# Fitting an antibody to a cupin protein's surface

How can one binder satisfy a surface where oily side chains, carboxylates and exposed backbone lie side by side? Nonpolar groups gain from burial, while polar groups need partners to replace the water they lose. Our example is a cupin domain-containing protein from Streptosporangiaceae.

Target sequence: MVVREAETEILTVAQVTGRLYADSSQVGGALSAQRITLGQGASGASPHHHTRASELFYVLQGAAEILTGDRVLTAEQGDLVVVPPRAVHAFAAAPGTEADLLVVVTPGIERFEYFRQLQRVAKGEAALESILDTQDLYDNHFDENQVWQQHLLRRARPFPVSVSSRGAGEGPGRMSRA

Starting antibody Fv: VH: QVQLQESGPGLVKPSETLSLTCTVSGFFDFNTLLHWVRQAPGKGLEWLGVIRPYGATTYNTPFTSRLTISVDTSKNQFSLKLSSVTAADTAVYYCARSYRGALDHWGQGTLVTVSS VL: EIVLTQSPDFQSVTPKEKVTITCRASQSVKKYVHWYQQKPDQSPKLLIKHATTLESGIPSRFSGSGSGTDFTLTINSLEAEDAATYYCQQSDGTEWTFGQGTKLEIK

The predicted pose of the binder on its target:
């Protein structure tokens, strides 16, 4: 079986592009595969786990930060990361770079429609709860993860990099703690 | 820590446009939505609308003709504009963040009075 | 529009008592009801999410139950600091709604 890139279904929301290569049924349940391209510093999947499948990330270009279990690692071009079943994982493009990832789940999960629904939710065309309702169906179980949340907070800048200090009109907004 | 802070004028004349800005810090992913909620003096909470970080909005139906919510990700801000205000729009206005449907972080609120 | 009706509107209660507040939705909202506490001149504070899950940092005397159309917030041993107005909110619809509120006062 060959899937040509030009024939893939493309799902785009803002800085995230998904290319759908193989769904589980097309390969007898052996795997499912997609390519995820993240713009500079963009977030990918939130913390979640699969009960039966391993998820493989191969970095085609740029760098990604990946939560695996209880720590975050940086994967660079040419690196391979494998997350076993039940291990919590999440990913984002590393700060200051894009990330272009081949993502494989094995055994496969029939989930092209999951990605289509994610796009509808991101565009405001469906409720987020429609995704939360399908966790068993797609074996995609969302977790709250303090390591990942704290990591994202540490790397976030409260204000964009100043483009010029000379003549900058507004100071950054300050968050108040009462 | 996730934090939100409202800013804008506290007094608006009838028929004019109420304009508020919320400065937000913290992480966003597809589970994160940004909301405006108001509360008239002595009354309950009223949901006004929501914006996703990349601009898609949903408004409470009575406000669809008057309400605009927008986001400026470069400034970590989102804004409320409510046109053609009357005394009935006098309220404390909150910005809030939701994560998976629950409004887990709120600004302090800002009172906006509509008066001539 | 999904209407949330709380009961009671107001209750005067004695410390250490068990308090029950109900929220009824005009149609099923599955588990997507959340509960908030608001003290005078303060912002609302999340107590319970997804009907039953206690928010981090909230005392264990608070609990939530229900699904579909009928939901309950319970305070098992009321403390004086629990005097506040309580709101339920649904997130299952495309437009979100709050209940009208339940005010608790301490005798």
């Amino acid at each position: 079986m060959v899937v040509r890139e030009a024939e893939t279904e493309i799902l785009t929301v803002a800085q995230v592009t998904g290319r759908l290569y193989a769904d589980s049924s097309q390969v007898g349940g052996a795997l499912s595969a997609q390519r995820i391209t993240l713009g500079q510093g963009a977030s990918g999947a939130s913390p979640h786990h699969h009960t039966r499948a391993s998820e493989l990330f191969y970095v085609l270009q740029g760098a990604a930060e990946i939560l695996t279990g209880d720590r975050v690692l940086t994967a660079e071009q040419g690196d391979l990361v494998v997350v076993p079943p039940r291990a919590v994982h999440a990913f984002a493009a590393a700060p200051g770079t894009e990330a272009d990832l081949l993502v494989v789940v094995t055994p496969g999960i029939e989930r092209f429609e999951y990605f289509r629904q994610l796009q509808r939710v991101a565009k405001g065309e469906a409720a987020l709860e429609s995704i939360l309702d399908t966790q068993d169906l797609y074996d995609n179980h969302f977790d709250e993860n303090q390591v990942w949340q704290q990591h994202l907070l540490r790397r976030a800048r409260p204000f964009p990099v100043s483009v010029s200090s000379r003549g900058a009109g507004e100071g950054p907004g300050r968050m108040s703690r009462a | 820590q996730v934090q939100l802070q409202e800013s804008g004028p506290g007094l608006v004349k009838p028929s004019e446009t109420l304009s508020l800005t919320c400065t937000v810090s913290g992480f966003f992913d597809f589970n994160t939505l940004l909301h405006w909620v108001r509360q008239a003096p002595g009354k309950g909470l009223e949901w006004l609308g929501v914006i996703r970080p990349y601009g898609a909005t949903t408004y409470n139906t009575p406000f669809t003709s008057r309400l605009t919510i927008s986001v400026d990700t470069s400034k970590n801000q989102f804004s409320l504009k409510l046109s053609s205000v009357t005394a009935a729009d006098t309220a404390v206005y909150y910005c809030a963040r939701s994560y998976r449907g629950a409004l887990d972080h709120w600004g302090q609120g800002t009172l906006v009075t509509v008066s001539s | 529009e999904i209407v949330l009706t709380q009961s009671p509107d107001f209750q005067s209660v004695t410390p250490k008592e068990k308090v029950t507040i109900t929220c009824r939705a005009s149609q099923s909202v599955k588990k997507y009801v959340h509960w908030y506490q608001q003290k005078p001149d303060q912002s609302p504070k999340l107590l319970i999410k997804h009907a039953t899950t206690l928010e981090s940092g909230i005392p264990s005397r608070f609990s939530g139950s229900g699904s579909g159309t009928d939901f309950t917030l319970t305070i098992n041993s009321l403390e004086a600091e629990d005097a506040a107005t309580y709101y339920c909110q649904q997130s299952d619809g495309t437009e979100w709604t709050f209940g009208q509120g339940t005010k608790l006062e301490i005798k």

All structures here are modeled, so every effect on binding is a prediction, not a measurement. Numbering is sequential along each chain. Each step is compared with the current lead, the best design so far, and only improvements carry forward.

## Light-chain Lys30→Val

What happens when valine replaces this CDR-L1 lysine? The substitution is predicted to impair binding. Lys30 lies against target Asp133 and forms a salt bridge with it, whereas the short, neutral valine finds no lasting partner. Losing that charge pair is the likely cost.

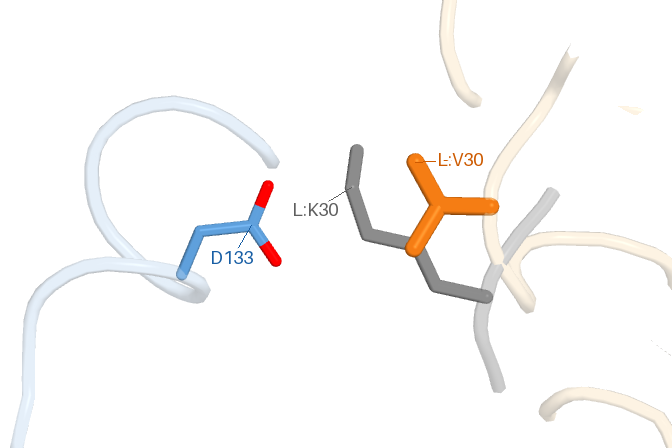
Light-chain Lys30→Val near target Asp133, with the old side chain gray, the new one orange and the target blue. Dashes in these pictures mark polar contacts in a single prediction; a bond that most other predictions lack is treated as absent in the text.

## Heavy-chain Ala56→Asp

How does aspartate fare in place of this CDR-H2 alanine? It is computed to be strongly unfavorable. Both residues rest against target Lys123, but the binder shifts and no salt bridge appears. The carboxylate may be shedding water without compensation.

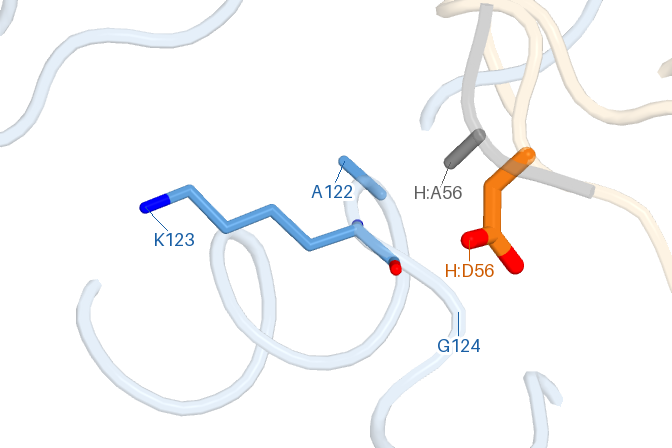
Heavy-chain Ala56→Asp beside target Ala122, Lys123 and Gly124.

## Heavy-chain Phe30→Tyr

Does adding a hydroxyl to this CDR-H1 ring matter? Tyrosine is predicted to destabilize the complex. Phenylalanine meets target Leu118 and Leu128, while tyrosine keeps Leu118 but exchanges Leu128 for Ser46. The leucine patch seems to prefer a wholly nonpolar partner.

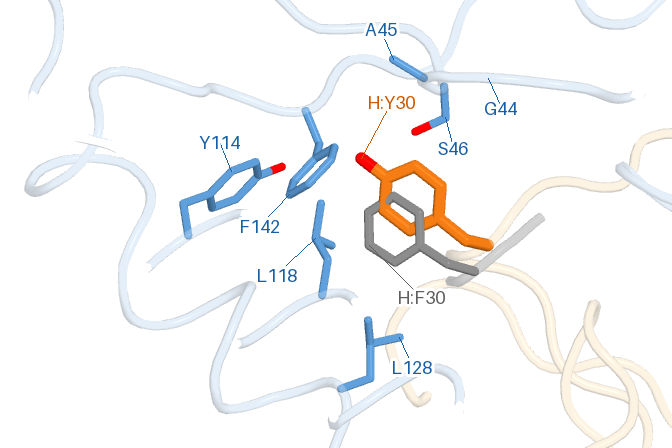
Heavy-chain Phe30→Tyr among target Ser46, Leu118 and Leu128.

## Heavy-chain Asp29→Phe

What if the neighboring aspartate becomes phenylalanine? This variant is expected to be a much weaker binder. Asp29 hydrogen-bonds to target Ser46, a role a phenyl ring cannot fill. The variant cannot be placed reliably on the target, however, so that explanation is tentative.

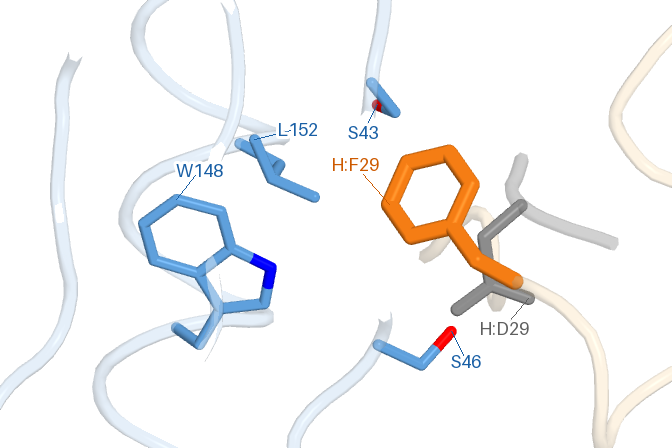
Heavy-chain Asp29→Phe with target Ser43, Ser46, Trp148 and Leu152.

## Heavy-chain Phe27→Tyr and light-chain Asp92→Leu

What comes of pairing tyrosine in CDR-H1 with leucine in CDR-L3? Predicted binding is essentially unchanged, and the current lead stays. The ring keeps target Gln149 and trades Leu152 for Trp148. Leucine removes a negative charge near target Asp133 but only grazes Ala127 and Glu129. The effects may be small, or may cancel.

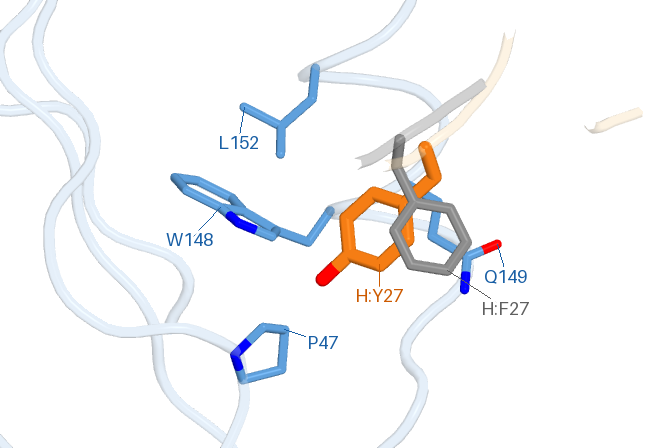
Heavy-chain Phe27→Tyr near target Trp148, Gln149 and Leu152, with the old binder overlaid on the new pose.

## Heavy-chain Arg52→Leu

Can leucine stand in for this CDR-H2 arginine? The exchange is computed to be unfavorable. Arginine hydrogen-bonds to the backbone of target Val121 and lies against Gly124, while leucine scarcely reaches either. New contacts between heavy-chain Tyr99 and target Glu144 apparently cannot make up the difference.

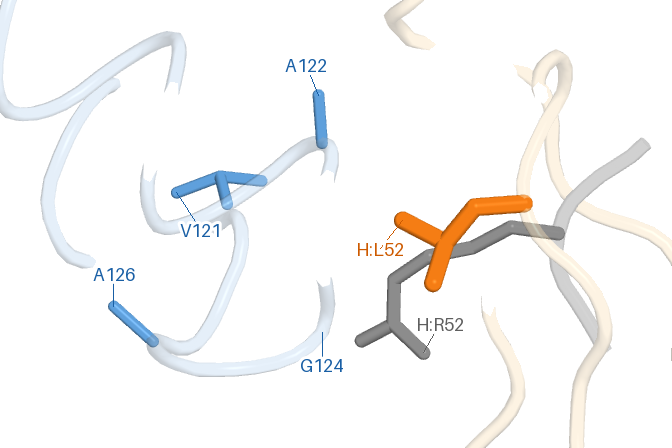
Heavy-chain Arg52→Leu beside target Val121 and Gly124.

## Heavy-chain Arg52→Tyr and light-chain Asp92→Arg

And tyrosine there, together with arginine in CDR-L3? The pair is predicted to impair binding. Arg92 turns a like-charge encounter with target Asp133 into a salt bridge. Tyr52 still touches target Gly124 but lacks the hydrogen bond to Val121. That loss may outweigh the new bridge, though the effects are not separated.

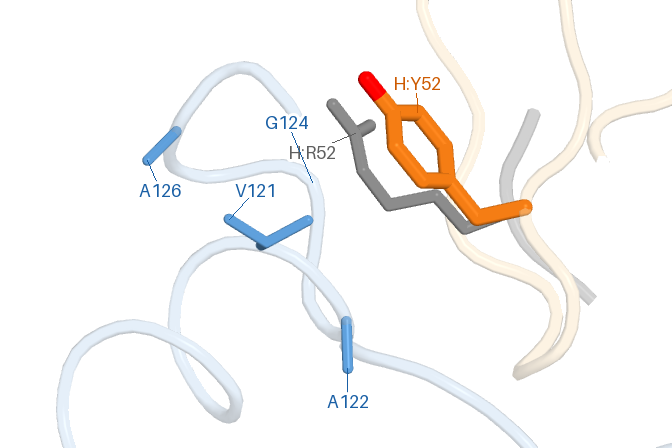
Heavy-chain Arg52→Tyr with target Val121, Ala122 and Gly124.

## Heavy-chain Phe30→Arg

What does arginine do in place of this CDR-H1 phenylalanine? It is predicted to destabilize the complex severely. Its contacts are unknown because no dependable arrangement emerges. A charge plausibly suits target Leu118 and Leu128, the ring's partners, even less than tyrosine's hydroxyl does.

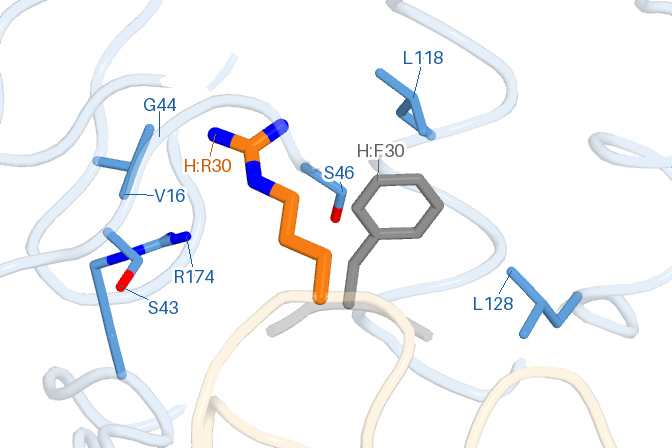
Heavy-chain Phe30→Arg with target Ser46, Leu118 and Leu128.

## Light-chain Tyr32→Asp

What if this CDR-L1 tyrosine becomes aspartate? The substitution is computed to be favorable and enters the current lead. Tyrosine touches target Glu129, Leu132 and Asp133, hydrogen-bonding to the last. Aspartate touches Glu129 and sits near both negative charges, which hardly explains a gain. The binder does shift, and a new hydrogen bond from light-chain His50 to target Glu129 may help.

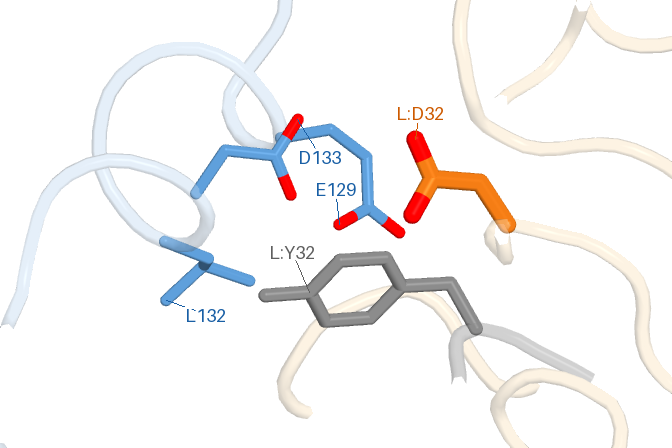
Light-chain Tyr32→Asp facing target Glu129, Leu132 and Asp133.

## Light-chain Asp32→Tyr and Gly93→Thr

What if tyrosine returns while a CDR-L3 glycine becomes threonine? Together they are predicted to improve binding, and both carry forward. Tyr32 removes the like-charge pairing and again hydrogen-bonds to target Asp133. This design differs from the start only by Thr93, suggesting that threonine helps. Its contacts do not show why, since it merely brushes target Ala127, as glycine does.

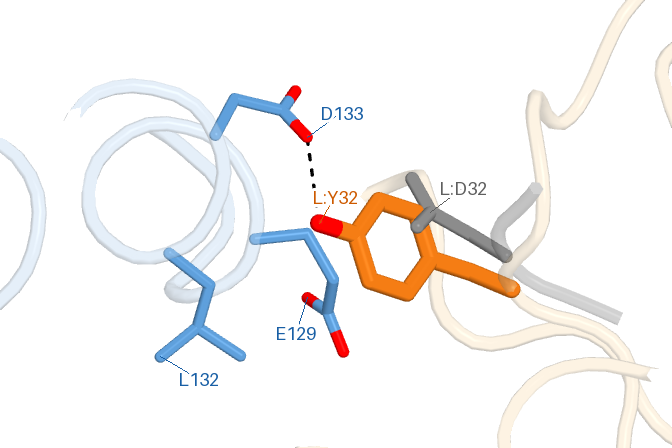
Light-chain Asp32→Tyr facing target Glu129, Leu132 and Asp133.

## Heavy-chain Asn31→Phe, Tyr54→Gly and Arg100→Tyr

What follows from altering all three heavy-chain CDRs at once? The result is expected to be a stronger binder and becomes the current lead.

Where Asn31 only skims the surface, Phe31 settles against target Ser46, Leu128, Ile131, Leu132 and Phe142, a largely oily patch suited to a ring. Gly54 gives up tyrosine's packing against target Val13, Pro160, Val161 and Met175 for a hydrogen bond between its backbone and that of Pro160. Tyr100 retains arginine's contacts with target Leu132 and Phe142 and adds Glu144, but loses a hydrogen bond to the Phe142 backbone. No single substitution can claim the gain.

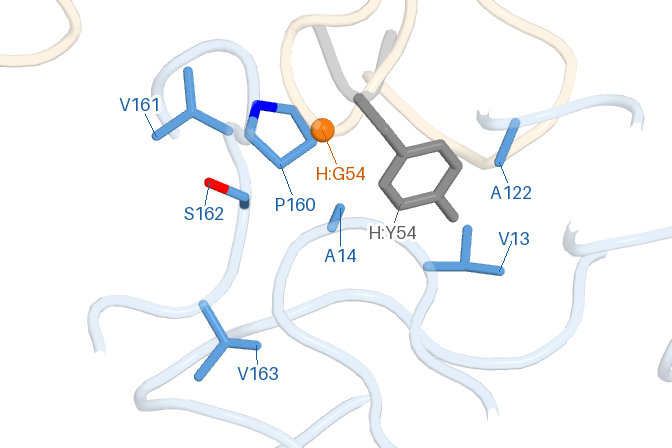
Heavy-chain Tyr54→Gly near target Val13, Pro160 and Val161.

## Heavy-chain Phe28→Gln and Arg52→Ala

How do glutamine in CDR-H1 and alanine in CDR-H2 fare together? They are computed to be unfavorable. Phe28 lies along target Pro158, Phe159 and Pro160, with a backbone hydrogen bond to Ser43, which glutamine only grazes. Alanine loses arginine's contacts, now with target Ala122 and Gly124. Either loss of packing could be responsible.

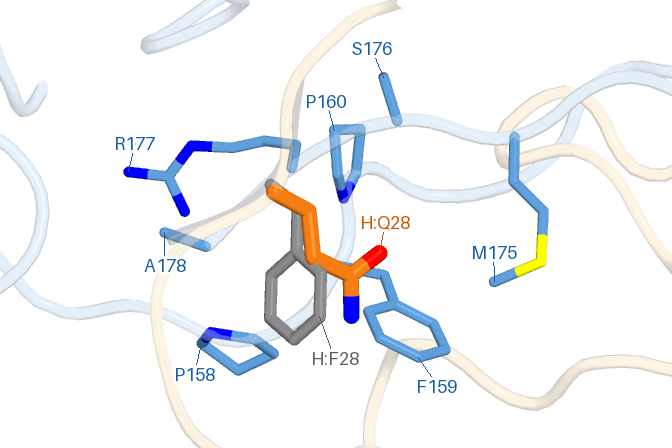
Heavy-chain Phe28→Gln beside target Pro158, Phe159 and Pro160.

## Heavy-chain Gly54→Lys

What happens when this CDR-H2 glycine becomes lysine? The substitution is predicted to impair binding. Lysine reaches target Ala14, but the backbone bond to Pro160 disappears. Heavy-chain Phe28 and Pro53 also lose target Pro158 and Phe159, respectively. Glycine may permit a close approach that lysine obstructs.

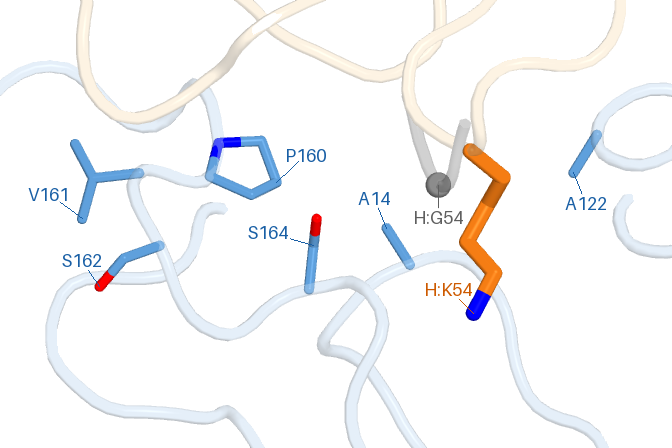
Heavy-chain Gly54→Lys near target Ala14 and Pro160.

## Heavy-chain Asp29→Tyr and Phe31→Asn

What if CDR-H1 gains a ring at one position and gives one up at another? This variant is expected to be a weaker binder. Tyr29 loses aspartate's hydrogen bond to target Ser46, and Asn31 makes only glancing contacts in place of phenylalanine's broad packing. Both losses plausibly contribute.

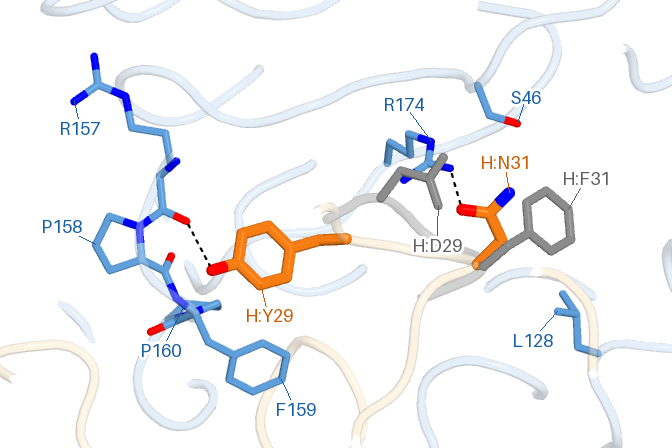
Heavy-chain Asp29→Tyr and Phe31→Asn with target Ser46, Leu128 and Arg174.

## The resulting design

The best design overall combines light-chain Gly93→Thr with heavy-chain Asn31→Phe, Tyr54→Gly and Arg100→Tyr. It is expected to be a much stronger binder than the start, and its interface is modeled with confidence.

Final sequence: VH: QVQLQESGPGLVKPSETLSLTCTVSGFFDFFTLLHWVRQAPGKGLEWLGVIRPGGATTYNTPFTSRLTISVDTSKNQFSLKLSSVTAADTAVYYCARSYYGALDHWGQGTLVTVSS VL: EIVLTQSPDFQSVTPKEKVTITCRASQSVKKYVHWYQQKPDQSPKLLIKHATTLESGIPSRFSGSGSGTDFTLTINSLEAEDAATYYCQQSDTTEWTFGQGTKLEIK

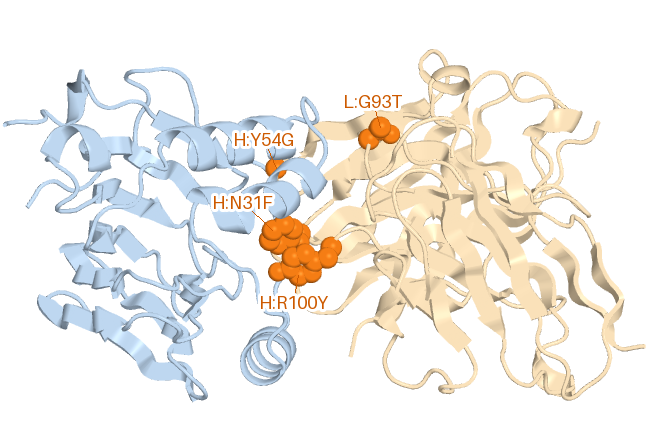
The final complex, with the target pale blue, the binder pale orange and side chains that differ from the start as orange spheres.

## What does this target want?

The predictions favor an aromatic CDR-H1. Heavy-chain Phe30 covers target Val13, Leu118 and Val121, Phe31 covers the patch around target Leu132, and Phe28 lies along target Pro158 to Pro160. Heavy-chain position 27 appears to accept phenylalanine or tyrosine, and Tyr100 adds packing from CDR-H3.

Around these rings, they favor heavy-chain Asp29 for its hydrogen bond, Arg52 for its reach, and small residues at 54 and 56. Light-chain Lys30 and Lys49 pair with target Asp133 and Glu144, while light-chain Tyr32 is favored in company with Thr93.

They argue against polar groups at heavy-chain position 30, rings at 29, leucine at 52, lysine at 54 and aspartate at 56, and against replacing light-chain Lys30 with valine. A nearby opposite charge alone is no assurance of better predicted binding.